How does a binder grip a surface where acidic side chains, exposed loop backbone and hydrophobic patches lie side by side? This site on the cell wall synthesis protein Wag31, from Mycolicibacterium sp. GF69, poses that problem for a nanobody: polar groups that give up water need new partners. All structures and binding effects here are computed estimates, untested by experiment.

Target sequence: MADLERQLAEPRDAHDPGAGRHRLTAEEVHNVAFSKPPLFKRGYDEDEVDAFLERVETTLRDPSAAGGLKPADLDGLTFSKPPIGKRGYNEDEVDSFLRLIEIELTQRS

Starting nanobody: QVQLQESGGGLVQAGGSLRLSCAASGYTVSNIRIGWYRQAPGKEREFVAAIFGGGVTIYADSVKGRFTISRDNAKNTVYLQMNSLKPEDTAVYYCAATIRRSDSTDYWGQGTQVTVSS

Computed backbone of the complex, before any changes:
Amino acid sequence: MADLERQLAEPRDAHDPGAGRHRLTAEEVHNVAFSKPPLFKRGYDEDEVDAFLERVETTLRDPSAAGGLKPADLDGLTFSKPPIGKRGYNEDEVDSFLRLIEIELTQRS
Amino acid sequence: QVQLQESGGGLVQAGGSLRLSCAASGYTVSNIRIGWYRQAPGKEREFVAAIFGGGVTIYADSVKGRFTISRDNAKNTVYLQMNSLKPEDTAVYYCAATIRRSDSTDYWGQGTQVTVSS
Repeated sequence: MADLERQLAEPRDAHDPGAGRHRLTAEEVHNVAFSKPPLFKRGYDEDEVDAFLERVETTLRDPSAAGGLKPADLDGLTFSKPPIGKRGYNEDEVDSFLRLIEIELTQRS
Repeated sequence: QVQLQESGGGLVQAGGSLRLSCAASGYTVSNIRIGWYRQAPGKEREFVAAIFGGGVTIYADSVKGRFTISRDNAKNTVYLQMNSLKPEDTAVYYCAATIRRSDSTDYWGQGTQVTVSS
């Protein structure tokens, strides 16, 4: 009985090793890269995404700075389509990375 | 520059597992983004999973909890472990590399066929 009670807080991770253990760093945000969207689709505007990631990077480096991002700042966040002639960043990849950012900001708040 | 070769595809029964490999040459996998994508007949290519230079991973919602991407730096290889396979997972699977966010092009492998029979 005691052994089962001590294991209550441990999830089984047989199919997803390493999931949820990584803390996102400013350096990882600085260096993140996304694929281009499929040929007939336009993704997210690169300049808008890059500007937002710079705010994330700054927040992770100095969480006490005024104007830092909070988890609520990601609610309803979206980006424009890129200009004509540019493909932008793959939307699904950006969206997936935004979820990691939201988790990290929540853990710091 | 970066050359990628996929392997490990094949025919598998629903509920089964496969592990795909993406062997890279010309660049170190620990320093770049490598992702897996798939394209079924008559569908657009879709994102599956990616691993970034720092080890951060992301997944499409349709594969979360079933697929795991990982990296073996000694073999310069990225893996996609696919569990609980469904007929909907049938596709040609591609790996692709992006060296820097500002780069205008990605580097793609040739693809490997995965067929999940019910």

Numbering runs sequentially along each chain, without an antibody scheme. Substitutions are always in the binder, and each variant is built on and compared with the working design, the best so far.

## Positions 56 and 57

The first variant combines V56→R and T57→N in CDR2. V56 rests against target H22 and E28, while T57 grazes L100. For predicted binding, is this an upgrade or a downgrade?

A large upgrade, and it becomes the working design. R56 forms a salt bridge with target E28, hydrogen-bonds to the R23 backbone and lies against L24 and L100. N57 still only grazes, so arginine's reach and charge are the likelier cause, though neither substitution is tested alone.

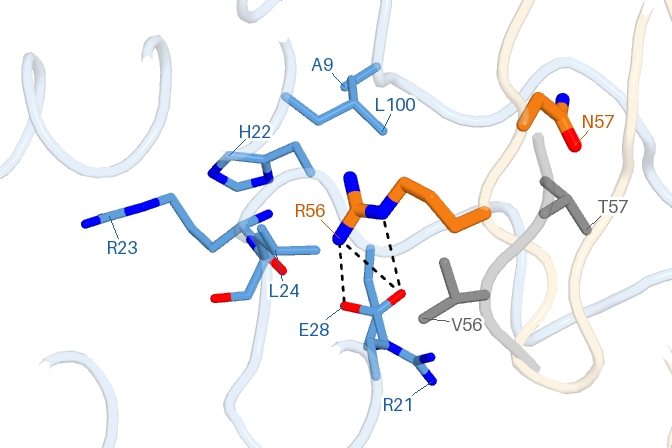
V56→R and T57→N near target R23, L24, E28 and L100, with old side chains gray, new ones orange and target residues blue. Throughout, dashed lines are the polar contacts of just the one model drawn; some don't hold up in repeat predictions, and the text doesn't count them.

## Positions 55, 56 and 101

Next come G55→R, R56→S and R101→K. G55 has no lasting contact, and R56 pairs with target E28. In CDR3, R101 pairs with target D50 and hydrogen-bonds to the backbone of V29, H30 and V32. Gain, loss or wash in predicted binding?

A large loss, with no reliable pose. Lysine keeps the charge but may not reproduce arginine's fan of hydrogen bonds, although the other substitutions could also be responsible.

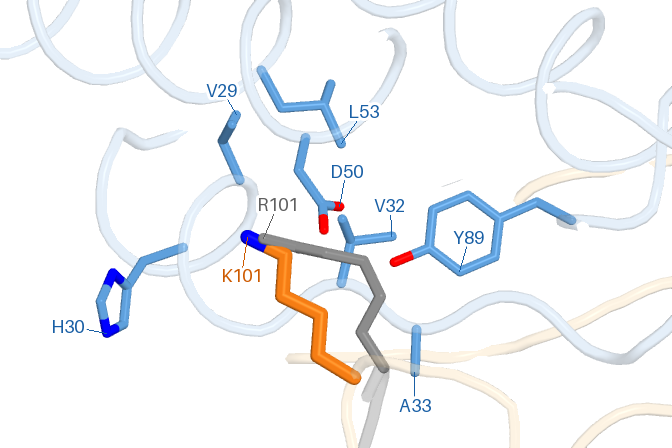
R101→K near target V29, H30, V32 and D50.

## Positions 56, 57 and 101

R56→V and N57→T restore the original CDR2, while R101→G removes the side chain that meets target D50, L53 and Y89. What happens to predicted recognition?

It suffers badly, and the binder has no dependable placement. Losing both arginines plausibly removes two anchors at once.

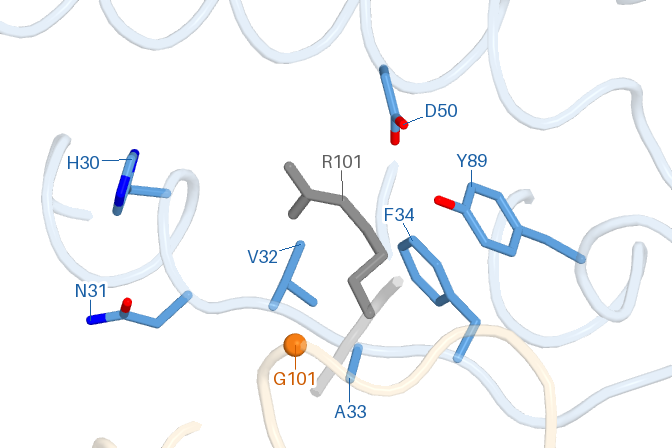
R101→G, with the variant laid onto the earlier pose, near target H30, V32, D50 and Y89.

## Position 59

Y59→S shrinks a CDR2 residue that only brushes target S96. How would this change the modeled interaction?

It would strengthen it, and S59 is kept. The serine lightly touches target S96 and R99, which does not explain the gain.

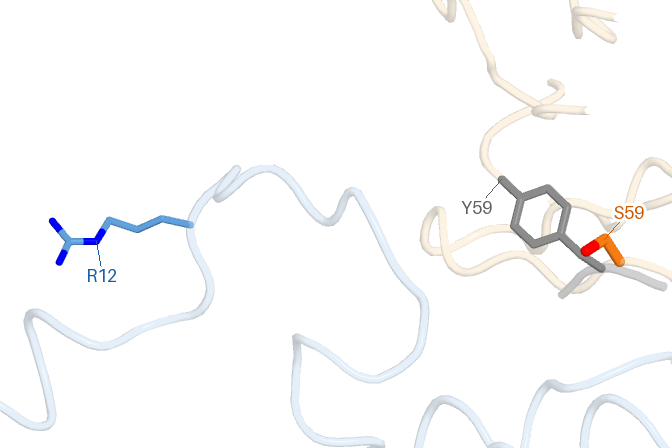
Y59→S, shown with target R12.

## Positions 33, 98 and 101

This variant carries R33→K, T98→S and R101→Y. Binder R33, in CDR1, pairs with target E93; T98, in CDR3, touches target A33; R101 holds D50 and the nearby backbone. Is affinity predicted to mature?

No, it erodes, and the pose shifts. K33 keeps the salt bridge, and both K33 and S98 hydrogen-bond to target S35, but Y101 merely grazes H30. The vanished R101 network is the likeliest cost.

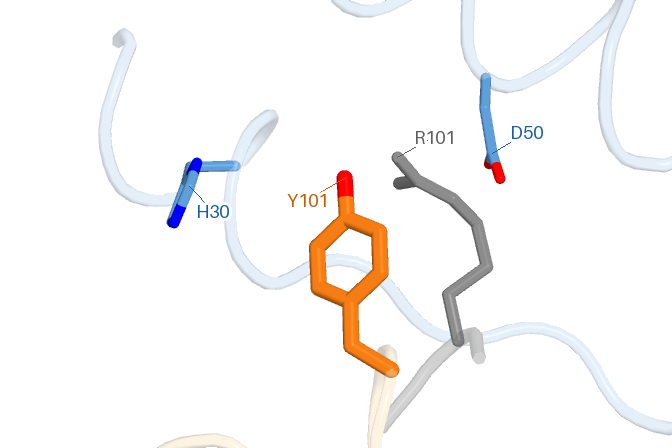
R101→Y, with the old binder laid onto the new pose, near target H30 and D50.

## Positions 56 and 100

R56→I replaces the partner of target E28 and the H22 and R23 backbone. R100→P alters a CDR3 residue that skims target A33. Is the prediction an upgrade or a downgrade?

A steep downgrade, without a credible pose. Isoleucine cannot make arginine's polar contacts, and proline may also distort CDR3.

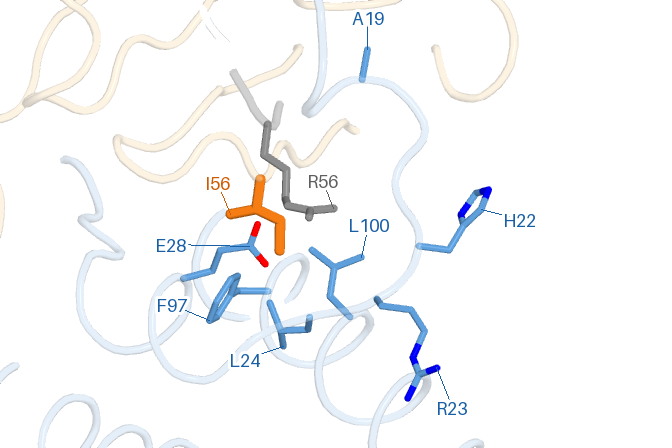
R56→I near target H22, R23, L24 and E28.

## Position 106

D106→Y changes a CDR3 residue that sits against target S35 and hydrogen-bonds to the K36 backbone. Does predicted binding gain, lose or hold level?

It loses heavily, and no convincing complex forms. This substitution alone is enough, probably because a bulky ring cannot fit where a compact carboxylate accepts a backbone hydrogen bond.

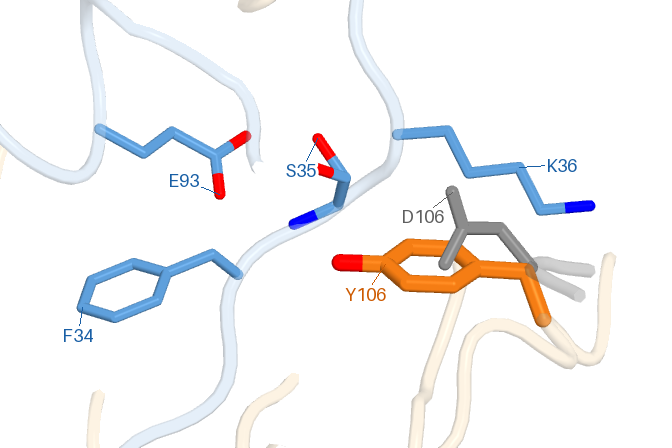
D106→Y near target F34, S35, K36 and E93.

## Positions 102 and 103

S102→R and D103→S are neighbors in CDR3. S102 makes no consistent contact, while the D103 backbone hydrogen-bonds to target K36. How does modeled recognition respond?

It improves, and both join the working design. R102 forms salt bridges with target E46, D47 and D50, and S103 preserves the backbone bond. Adding a positive charge and removing a negative one may each help beside this acidic helix.

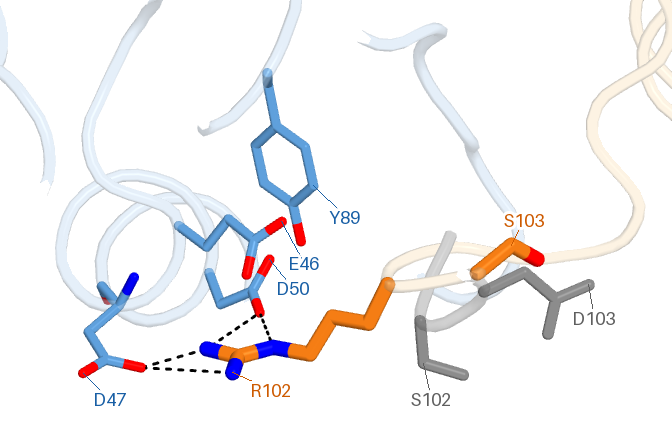
S102→R and D103→S near target E46, D47, D50 and Y89.

## Positions 57 and 101

N57→Y enlarges a residue at the fringe of target L100, and R101→W replaces the arginine held between D50 and the backbone around H30. What would this do to the predicted interaction?

It would weaken it sharply, leaving no trustworthy pose. As with tyrosine at 101, an aromatic ring seems a poor substitute for a charged hydrogen-bond donor, though Y57 may contribute.

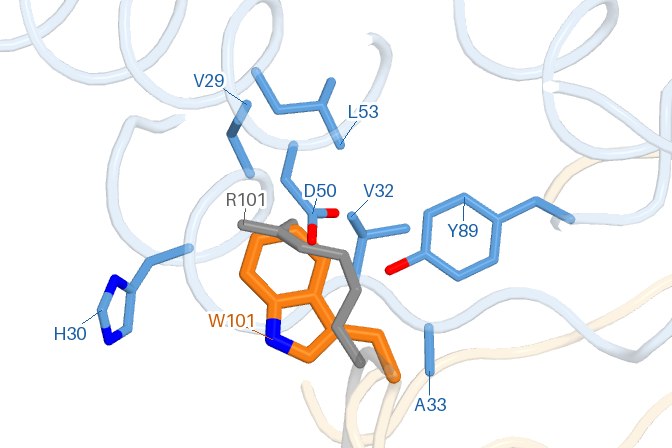
R101→W near target V29, H30, V32 and D50.

## Positions 29, 33 and 98

Here the substitutions are V29→I, R33→M and T98→V. Binder V29, in CDR1, has no stable contact. R33 pairs with target E93 and bonds to the A33 backbone, and T98 also touches A33. Would these count as affinity-maturing in the model?

No, predicted affinity falls. I29 stays off the target, M33 leans on E93 without a salt bridge, and V98 covers A33, F34 and S35. The pose shifts, breaking hydrogen bonds from binder Y37 and R56, which may outweigh the added packing.

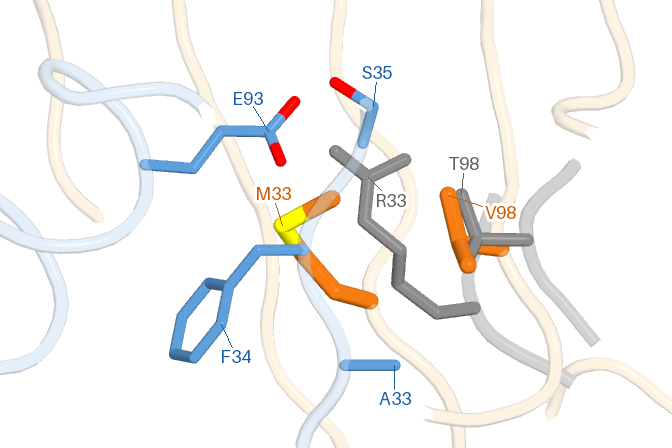
R33→M and T98→V near target A33, F34, S35 and E93.

## Positions 56, 98 and 102

R56→V, T98→I and R102→S alter the residues facing target E28, A33 and the acidic helix, respectively. Should we expect a binding upgrade or downgrade?

A major downgrade in the prediction, with no well-defined pose. Two sets of salt bridges become impossible, which probably matters most; the effect of I98 cannot be separated out.

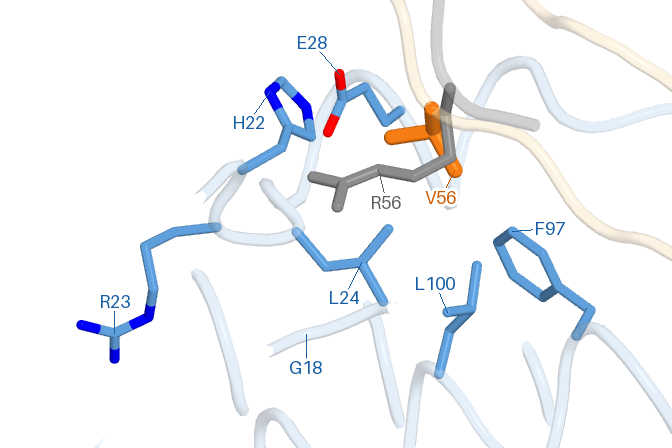
R56→V near target H22, R23, L24 and E28.

## Positions 56, 102 and 103

Now consider R56→S, R102→T and S103→R. The existing arginines engage target E28 and the acidic helix, while the S103 backbone bonds to K36. Is that a computed gain, loss or wash?

A large loss, and the binder's placement is uncertain. An arginine one position along apparently cannot make up for the two removed.

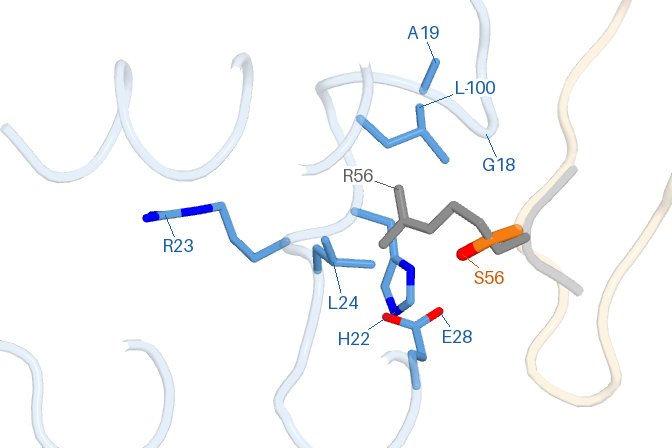
R56→S, with the variant laid onto the earlier pose, near target H22, R23 and E28.

## Position 33

R33→M by itself replaces the side chain linking target E93 and the A33 backbone. How does predicted recognition fare?

It suffers greatly, with no reliable pose. Methionine offers neither the charge nor the hydrogen-bond donors, and in this background nothing seems to compensate.

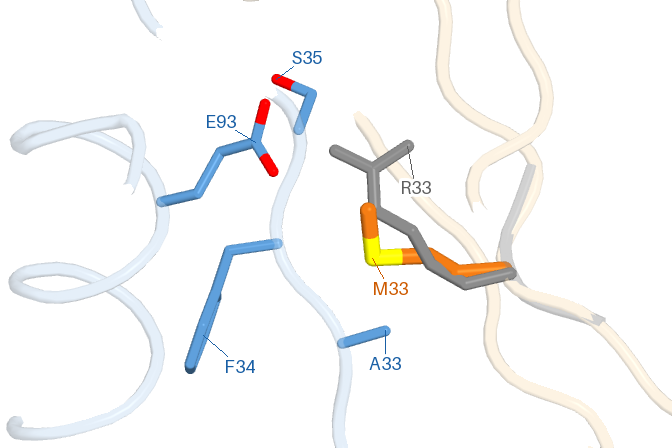
R33→M, with the variant laid onto the earlier pose, near target A33, S35 and E93.

## Positions 33, 52 and 98

R33→M now accompanies F52→L and T98→V. R33 pairs with target E93, F52 in CDR2 sits against V32 and F97, and T98 meets A33. How would the modeled interaction change?

It would strengthen, and all three are carried forward. M33 rests on target E93, L52 keeps the V32 and F97 contacts, and V98 spans A33, F34 and S35. The earlier M33 and V98 variant had I29 and F52, so the smaller leucine may let these side chains settle together, or I29 may have been harmful. The contacts do not decide between them.

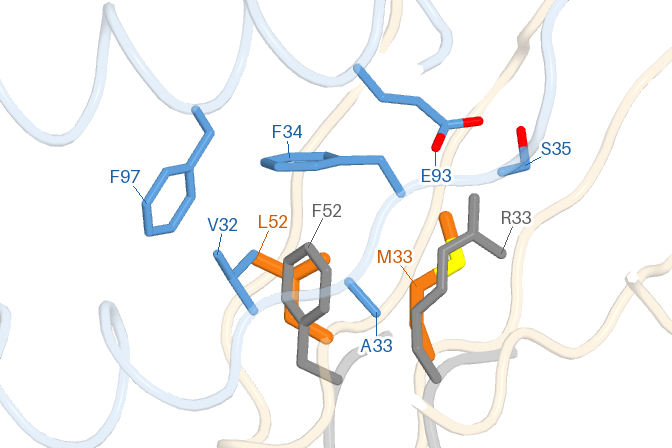
R33→M and F52→L near target V32, A33, E93 and F97.

## Positions 56 and 102

R56→K changes the partner of target E28 and the H22 and R23 backbone. R102→S changes the residue touching E46, D47, D50 and Y89. Does the model show affinity maturing?

No, it erodes severely, and the pose moves. K56 keeps the bond to target H22 but loses R23 and the E28 salt bridge, while S102 just brushes Y89. Either loss could contribute.

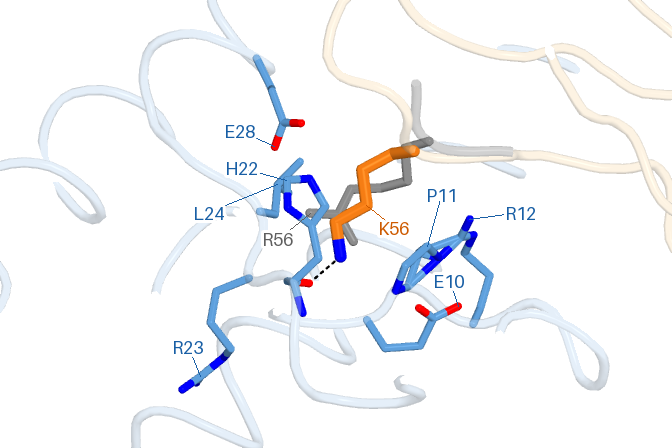
R56→K near target H22, R23, L24 and E28.

## Position 104

S104→Y puts a ring on a CDR3 residue that lightly touches target K36. Upgrade or downgrade for predicted binding?

Neither; it is a sideways move, and S104 stays. Y104 also only skims target K36, suggesting that this position lies at the edge of the interface.

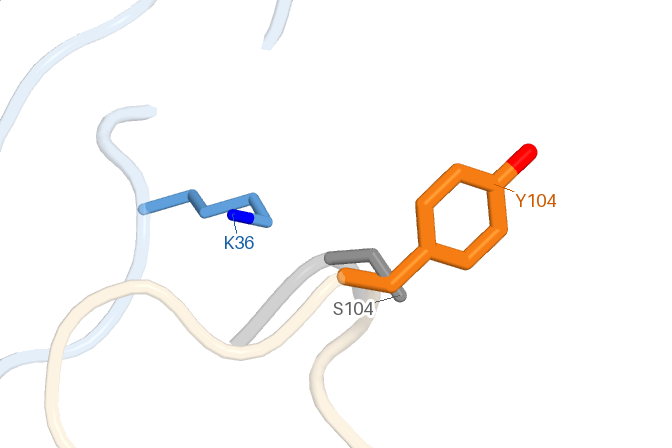
S104→Y beside target K36.

## Revisiting positions 56 and 102

R56→V and R102→S return the partners of target E28 and the acidic helix to their starting identities. Gain, loss or wash in modeled binding?

A large loss, with a shifted pose. V56 lies against target H22 and E28, and S102 has no persistent contact. The other retained substitutions apparently cannot replace the missing polar network.

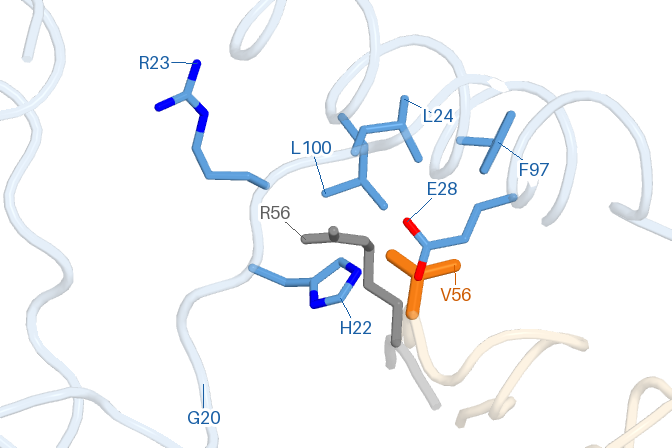
R56→V near target H22, R23, L24 and E28.

## What this target wants

The best design carries R33→M, F52→L, V56→R, T57→N, Y59→S, T98→V, S102→R and D103→S. It has a confidently modeled interface and is predicted to bind far better than the start.

Final nanobody: QVQLQESGGGLVQAGGSLRLSCAASGYTVSNIMIGWYRQAPGKEREFVAAILGGGRNISADSVKGRFTISRDNAKNTVYLQMNSLKPEDTAVYYCAAVIRRRSSTDYWGQGTQVTVSS

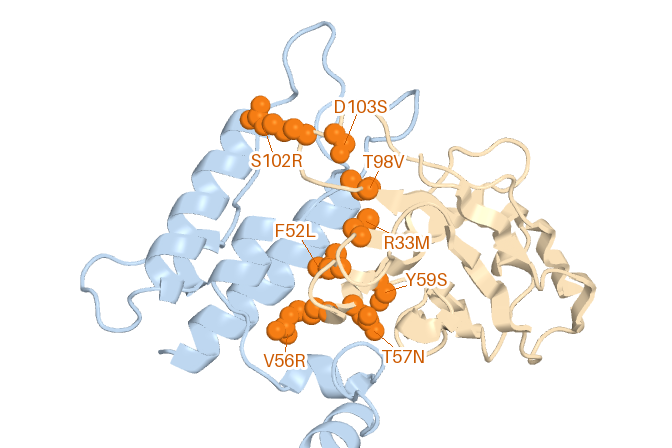
The final complex, with the target pale blue, the binder pale orange and side chains that differ from the start as orange spheres.

The predictions favor three binder arginines: R56 for target E28 and the H22 and R23 backbone, R101 for D50 and the V29, H30 and V32 backbone, and R102 for the acidic helix. Every variant replacing one fares worse, even with lysine, though always alongside other substitutions.

Between these anchors, the models favor moderately sized hydrophobic side chains, with binder L52 on target V32 and F97, V98 along A33 to S35, and M33 on E93. Binder Y37, F47 and I58 complete the contact around target E93. Compact D106 and the backbone at 103 hold target K36. Serine is preferred to tyrosine at binder position 59 for unclear reasons, while 104 accepts either.

The predictions argue against trading away the anchoring arginines, placing tyrosine at 106, or removing the charge at 33 without accompanying changes to the packing.